The target is a bacterial cytidine deaminase, an enzyme that converts cytidine to uridine.

Target sequence: MSSNGGTTSPGDEDLVRIASLTRQRAYAPYSQYRVGAAIRTRRGKVTAGANVENASYGLTVCAERNAVFQAVNAGEKGFEVIAVVADDLPRPCGACLQVLTEFCEPELRVILASAAGAREVARLADLLPRPFKLEQRD

The site spans a helical face and the strands beside it. On the target, Leu15, Ile18, Leu21, Val46 and Ala48 form a nonpolar surface, bordered by polar residues such as Asp14, Gln24, Arg25 and Lys45.

The binder is a nanobody, numbered sequentially along the chain rather than by an antibody scheme.

Starting binder: QVQLVETGGGLVQPGGSLRLSCTASGFTDHSGPETWYRQAPGKQRELVAVIFTGGGTANYTDSVRGRFTISRDNTKNMVYLQMNSLKPEDTAVYYCNVHLSESWGQGTQVTVSS

Backbone model:
């Protein structure tokens, strides 16, 4: 059970591997904490990103946001799963979870994976159950 | 139905090169990621390379970075893996995959020995 913090499919493990490869492209010279993420739509499209640190840490963009921003800019919708990989089990910050909530349904599966093989799977709604929301205007 | 056919494997000496080809059918477009995996005897299948759609970034596992190149020809519905500076440790059956499909081809054997 410790190697799987929840249930993952073979396709989920391939997504984790893509996130893990993408993690190698992180820019993290200050913390040396490299994170990779890969997000998949229900139609099977995948985008991936890694964290990009800034010396002013508040300007750092996390892997999750880089992955989803690329997908949104490509016009993608309907996300089913995101994988996030780091040395230890990552814990997406509230800002990253709020960004995911903007584009993803509460049922989005979030796979948290460590380099050593630990896994945890949660729904987005379980990680951020009452996100801030505004109604869209016409 | 997704069908995957890998070709181009063979026996080469260390330092040699091979180009693997993958034909994928049963997709309506090729906007998802294309990957190459390999499986050495007695080992688990490992991801070697990935390329994303739209002229996207390619990425590689550390053991092959700088030596292998994944590419795609959308007009021919083909995915390639150019393997240079081959080492005995690269010996494996190589498999392609598209859109993280759970279907696999038979793979193509690459053997690197002196």
């Amino acid at each position: 059970m410790s190697s799987n913090g929840g249930t993952t499919s073979p396709g989920d493990e391939d997504l984790v591997r893509i996130a893990s490869l993408t993690r190698q492209r992180a820019y993290a010279p200050y913390s040396q904490y490299r994170v990779g993420a890969a997000i998949r739509t229900r139609r099977g499209k995948v985008t991936a990103g890694a964290n990009v640190e800034n010396a002013s840490y508040g300007l750092t963009v996390c892997a999750e946001r880089n992955a989803v921003f690329q997908a949104v800019n490509a016009g993608e919708k309907g996300f089913e799963v995101i994988a996030v990989v780091a040395d230890d089990l990552p814990r997406p910050c509230g800002a990253c979870l709020q960004v995911l909530t903007e584009f993803c349904e509460p049922e989005l599966r979030v796979i948290l994976a460590s380099a050593a093989g630990a896994r945890e799977v949660a729904r987005l709604a379980d990680l951020l159950p009452r996100p801030f929301k505004l109604e869209q205007r016409d | 139905q997704v069908q995957l056919v890998e070709t181009g494997g063979g026996l080469v000496q260390p330092g040699g090169s091979l180009r693997l080809s993958c034909t994928a059918s049963g997709f309506t477009d090729h906007s998802g990621p294309e990957t190459w995996y390999r499986q050495a005897p007695g080992k688990q299948r490992e991801l070697v390379a990935v390329i994303f759609t739209g002229g996207g970034t390619a990425n590689y596992t550390d053991s092959v970075r700088g030596r292998f190149t994944i590419s795609r020809d959308n007009t021919k519905n083909m995915v390639y893996l150019q393997m240079n500076s081959l080492k005995p440790e690269d010996t494996a059956v190589y498999y392609c995959n598209v859109h993280l499909s759970e279907s696999w081809g038979q793979g193509t054997q690459v053997t690197v020995s002196s």

All structures and effects here are computed, and none has been confirmed by experiment. Each step makes changes to the best binder so far, called the template, and is judged against it.

## Step 1: S31E and T57K

Binder Ser31, in CDR1, rests against target Lys45, and binder Thr57, in CDR2, grazes target Arg25. Introduced together, S31E and T57K give a lower predicted affinity.

The variant has no reliable pose from which to read contacts. Glutamate might be expected to suit a lysine neighbor, but the new Lys57 could be repelled by target Arg25. The template stays the same.

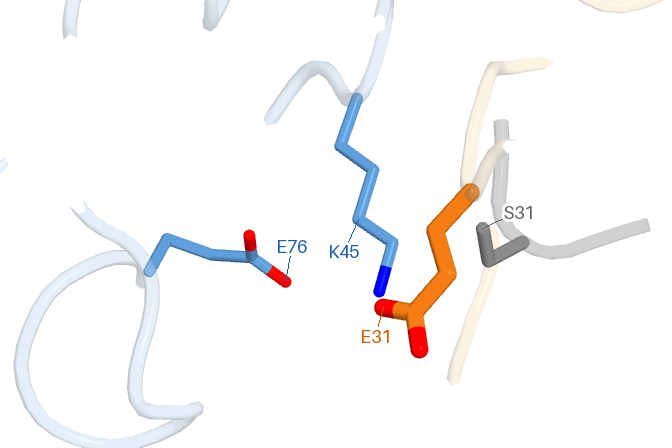
S31E, laid onto the earlier pose, near target Lys45 and Glu76, with the old side chain gray, the new one orange and target residues blue. Each close-up shows one of several predicted models, with close polar atoms joined by dashes; some don't hold up in repeat predictions, and the text doesn't count them.

## Step 2: S31N and L100Y

Binder Ser31 lies on target Lys45, while binder Leu100, in CDR3, packs against target Asp14, Leu15 and Ile18. For S31N with L100Y, the predicted outcome is a loss of affinity.

The binder's placement becomes uncertain. A tyrosine ring may be too bulky to sit against the helix, although the asparagine could also be responsible. Neither change is kept.

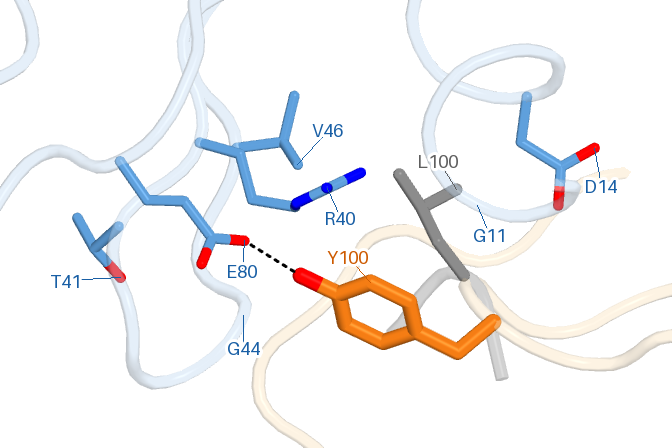
L100Y with target Gly11, Asp14, Arg40, Thr41, Gly44, Val46 and Glu80.

## Step 3: S31K and V50N

Binder Ser31 meets target Lys45, and binder Val50, in CDR2, packs against target Ile18. Adding S31K and V50N should make binding much weaker.

No dependable complex emerges, and both changes are dropped. Each has a plausible cost: one brings a positive charge toward target Lys45, and the other puts a polar amide against an isoleucine side chain that cannot hydrogen-bond with it.

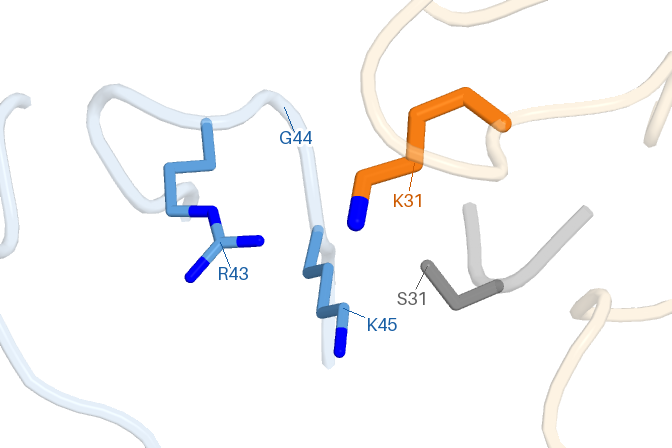
S31K, laid onto the earlier pose, with target Arg43, Gly44 and Lys45.

## Step 4: T35Q and T57K

Binder Thr35, in CDR1, only brushes target Ile18, as binder Thr57 does target Arg25. With T35Q and T57K, modelled affinity falls sharply.

The pose is too uncertain to interpret. Glutamine may be too long and polar for the space beside target Ile18. T57K has now appeared in two losses, which fits charge repulsion without isolating it. The template is unchanged.

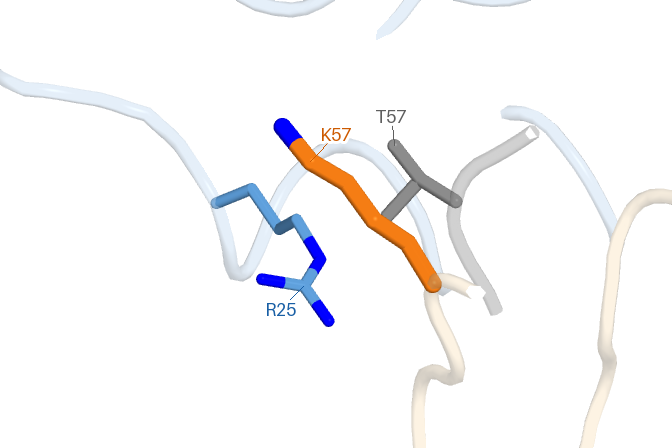
T57K beside target Arg25.

## Step 5: S31L and F52R

Binder Ser31 touches target Lys45, and the ring of binder Phe52, in CDR2, lies across target Ile18, Val46 and Ala48. The predicted outcome of S31L with F52R is a large loss of affinity.

This variant cannot be placed with confidence and is set aside. Arginine probably suits the nonpolar patch poorly, since burying a charge without a partner is costly. The leucine's share of the loss is unknown.

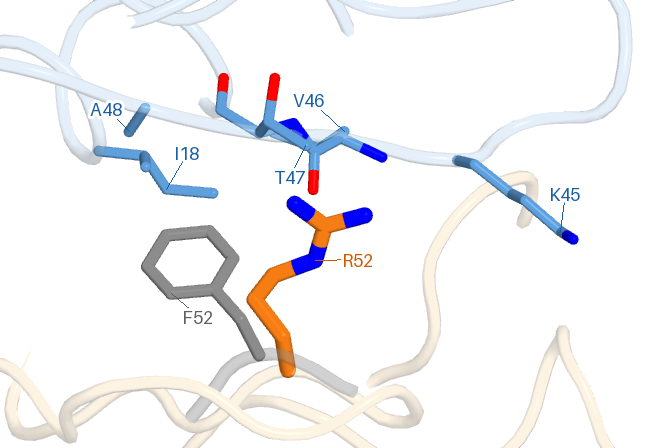
F52R, laid onto the earlier pose, with target Ile18, Lys45, Val46, Thr47 and Ala48.

## Step 6: G32Y and P33S

In CDR1, binder Gly32 skims target Gly44 and Lys45, and binder Pro33 packs against target Val46. Making G32Y and P33S should weaken binding.

Again the pose is unresolved, and the pair is discarded. Tyrosine may crowd the target strand, and replacing both a glycine and a proline could reshape the loop.

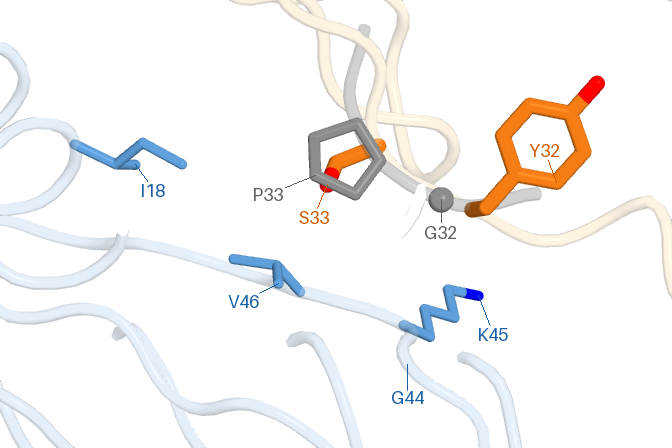
G32Y and P33S with target Ile18, Gly44, Lys45 and Val46.

## Step 7: P33A and H99N

Binder Pro33 sits on target Val46, and binder His99, in CDR3, makes slight contact with target Gly44. Together, P33A and H99N give a greatly improved predicted affinity, and the variant becomes the template.

Ala33 keeps the packing on target Val46 and adds a backbone-to-backbone hydrogen bond with it. Asn99 packs against target Gly44 and Lys45 and hydrogen-bonds to the Val46 backbone. Target Arg40 gains hydrogen bonds involving the backbone at binder positions 99 and 100. Binder Ser31 now bonds to target Lys45, and binder Phe52 shifts from target Val46 toward Thr47.

The likely gain is better pairing with the exposed edge of the target strand. Alanine has the backbone NH that proline lacks, and asparagine's short amide suits backbone partners. Serine also has that NH, so the loss in step 6 may owe more to the tyrosine. Neither of the present changes is tested alone.

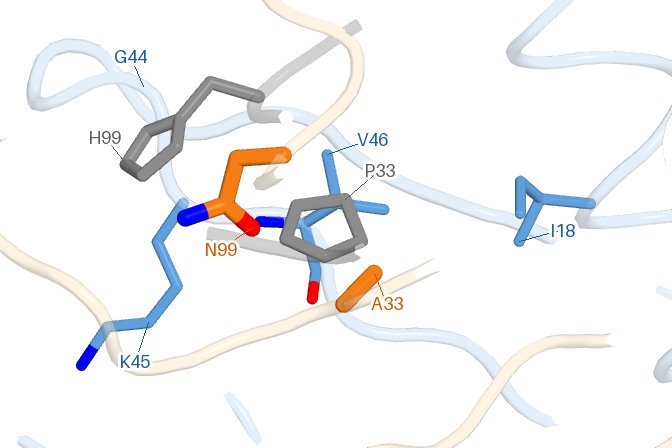
H99N and P33A with target Ile18, Gly44, Lys45 and Val46.

## Step 8: G55T and N99F

Binder Gly55, in CDR2, has no steady target contact, whereas binder Asn99 engages target Arg40, Gly44, Lys45 and the Val46 backbone. For G55T with N99F, the prediction is a loss of affinity.

Thr55 just reaches target Gln70. Phe99 retains only a light touch on target Gly44, and the hydrogen bonds made by Asn99 disappear. Binder His30 and Ser31 form new backbone bonds to the strand, while other contacts slip. Losing the amide is the likelier cause, and the template keeps both original residues.

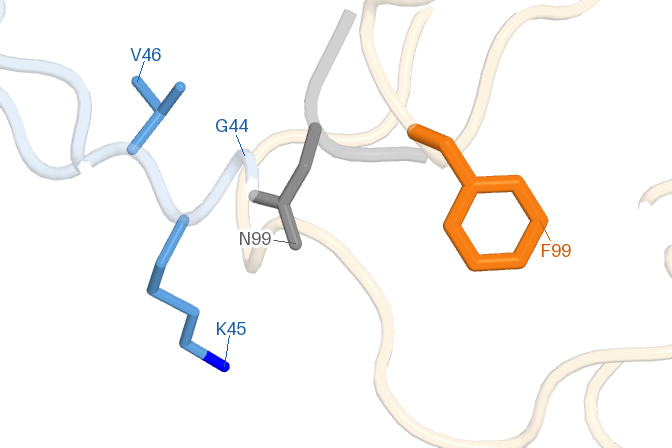
N99F with target Gly44, Lys45 and Val46.

## Step 9: G54N and L100A

Binder Gly54, in CDR2, makes no lasting contact. Binder Leu100 packs against target Asp14, Leu15, Ile18 and Val46 and has a backbone hydrogen bond with Arg40. Adding G54N and L100A should make binding tighter, so both carry forward.

Asn54 grazes target Gln70, and Ala100 packs only on target Asp14. The bonds to target Arg40 are lost, as is the one from binder Ser31 to target Lys45. However, binder Thr35 now packs on target Ile18, and binder Asn99 on target Val46. A smaller residue at 100 may let its neighbors settle closer, which would also fit the loss with tyrosine, but the contacts explain the gain only in part.

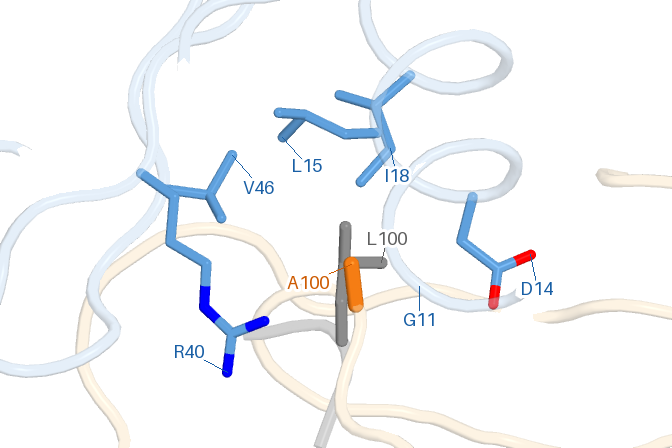
L100A with target Gly11, Asp14, Leu15, Ile18, Arg40 and Val46.

## Step 10: F52L and N97M

Binder Phe52 covers target Ile18 and Ala48, and binder Asn97, in CDR3, lightly touches target Asp14. F52L and N97M together severely compromise predicted affinity.

There is no trustworthy pose, and the template stands. Leucine is still nonpolar, so the patch may need the breadth of an aromatic ring as well. Methionine beside the target's aspartate could also contribute.

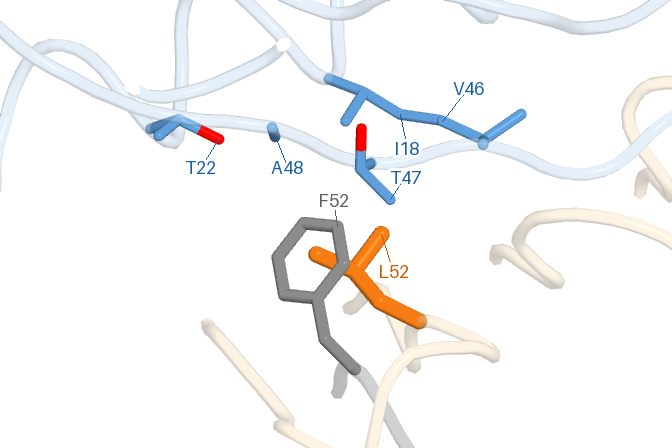
F52L with target Ile18, Thr22, Val46, Thr47 and Ala48.

## Step 11: S31R and N97D

In this template, binder Ser31 only brushes target Lys45, and binder Asn97 does the same to target Asp14. The computed outcome of S31R with N97D is a steep drop in affinity.

Arg31 remains marginal, while Asp97 places a negative charge close to target Asp14. That repulsion is the most visible cost. A new hydrogen bond from binder Asn54 to target Gln70 and packing of binder Glu102 on target Pro10 and Gly11 apparently fail to offset it. The pair is not retained.

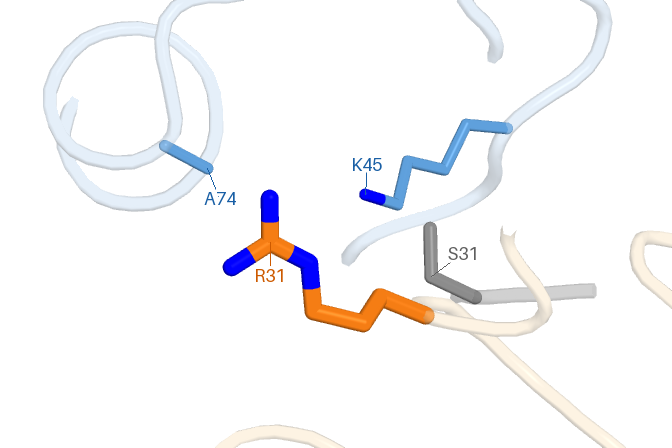
S31R with target Lys45 and Ala74.

## Step 12: G32S and E102M

Binder Gly32 skims target Lys45 and Val46, and binder Glu102, in CDR3, skims target Ser9 and Gly11. Adding G32S and E102M should make binding far weaker.

Ser32 packs against target Lys45, and Met102 finds no steady partner. Binder Asn99 loses both its hydrogen bond and its packing with target Val46. Even a small side chain at 32 may disturb the fit along the strand. Both changes are dropped.

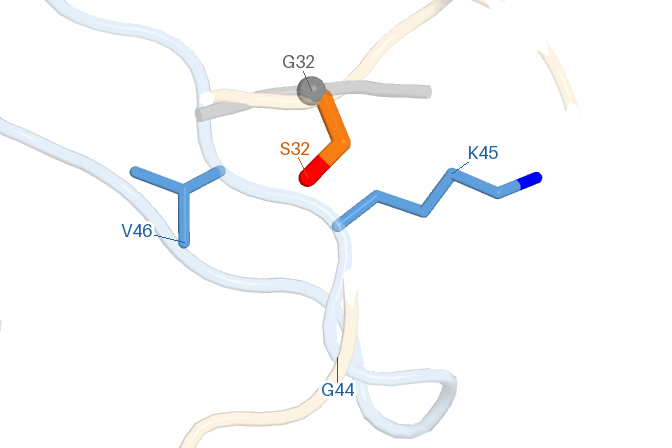
G32S with target Gly44, Lys45 and Val46.

## Step 13: G32Q and N99S

Binder Gly32 lies lightly against target Lys45 and Val46, while binder Asn99 packs along target Gly44 to Val46 and bonds to the Val46 backbone. With G32Q and N99S, expected affinity is greatly reduced.

The complex is not modelled reliably. Serine may be too short to replace the asparagine's bond, and glutamine may crowd the same strand. The template remains as it is.

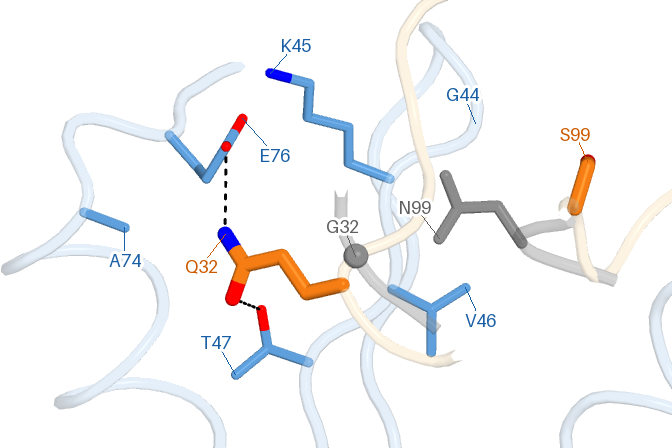
N99S and G32Q with target Gly44, Lys45, Val46, Thr47, Ala74 and Glu76.

## Step 14: G32N and N59D

Binder Gly32 grazes target Lys45 and Val46. Binder Asn59, in CDR2, packs on target Leu21 and hydrogen-bonds to target Arg25. For G32N with N59D, the predicted outcome is a large loss of affinity.

Locally, both new residues look favorable. Asp59 forms a salt bridge with target Arg25, and Asn32 packs on the strand and bonds to the backbone of target Val46. But binder Asn99 loses its own bond there and its packing on target Lys45, bonding to the target Gly44 backbone instead. As in step 12, a side chain at 32 seems to displace Asn99, although a cost from Asp59 cannot be excluded. Neither is kept.

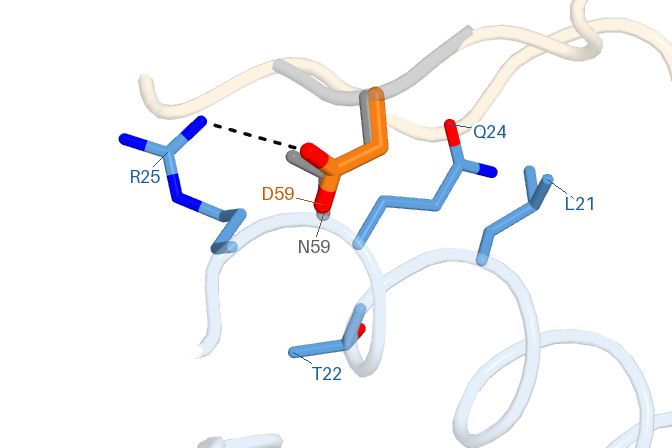
N59D with target Leu21, Thr22, Gln24 and Arg25.

## Step 15: E34L and G55T

Neither binder Glu34, in CDR1, nor binder Gly55 contacts the target steadily. Adding E34L and G55T should make binding tighter, and this variant becomes the template.

Leu34 still makes no steady contact, and Thr55 only grazes target Gln70, but binder Asn54 gains a hydrogen bond to that glutamine. The effect may be indirect, through the shape of the loops. The same bond appears in the loss at step 11, so it does not guarantee a gain. G55T is evidently tolerable here, which points further to N99F in step 8.

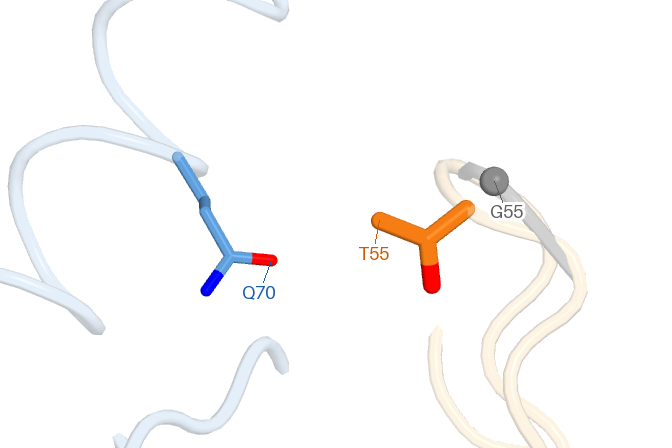
G55T beside target Gln70.

## The resulting binder

The best design overall comes from step 15 and carries P33A, E34L, G54N, G55T, H99N and L100A. Its interface is modelled with confidence, and its predicted binding is far better than at the start.

Final binder: QVQLVETGGGLVQPGGSLRLSCTASGFTDHSGALTWYRQAPGKQRELVAVIFTNTGTANYTDSVRGRFTISRDNTKNMVYLQMNSLKPEDTAVYYCNVNASESWGQGTQVTVSS

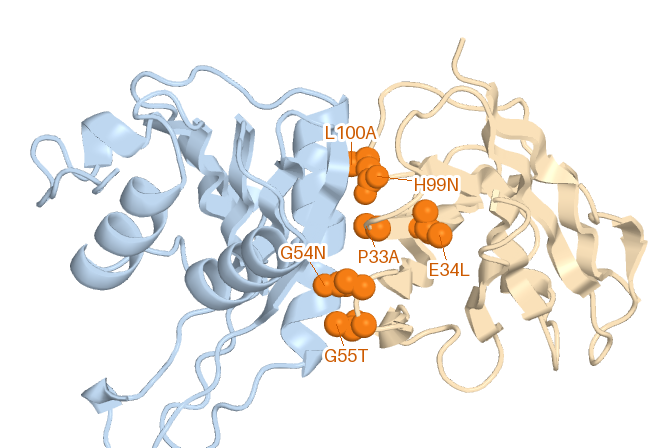
The whole final complex, with the target pale blue, the binder pale orange and side chains that differ from the start as orange spheres.

## What this target wants

Along the target strand from Gly44 to Val46, the predictions favor close backbone pairing: alanine at binder position 33, a short amide at 99 and glycine at 32. On the nonpolar face, they favor aromatic Phe52 over target Ile18 and Ala48, supported by binder Thr35 and framework Leu47, with a small residue at 100.

Around the rim, the favored design relies largely on neutral hydrogen-bonding residues. Binder Tyr37 meets target Asp14, binder Asn59 meets target Arg25, and binder Asn54 meets target Gln70. Framework Arg65 and the backbone of binder Tyr60 hold target Gln24.

The predictions disfavor side chains at binder position 32, replacing Phe52 or Asn99, a polar residue at 50, acid at 97 and lysine at 57. No variant that replaces Ser31 improves on its template. Because every change is tested in a pair, these preferences remain inferences.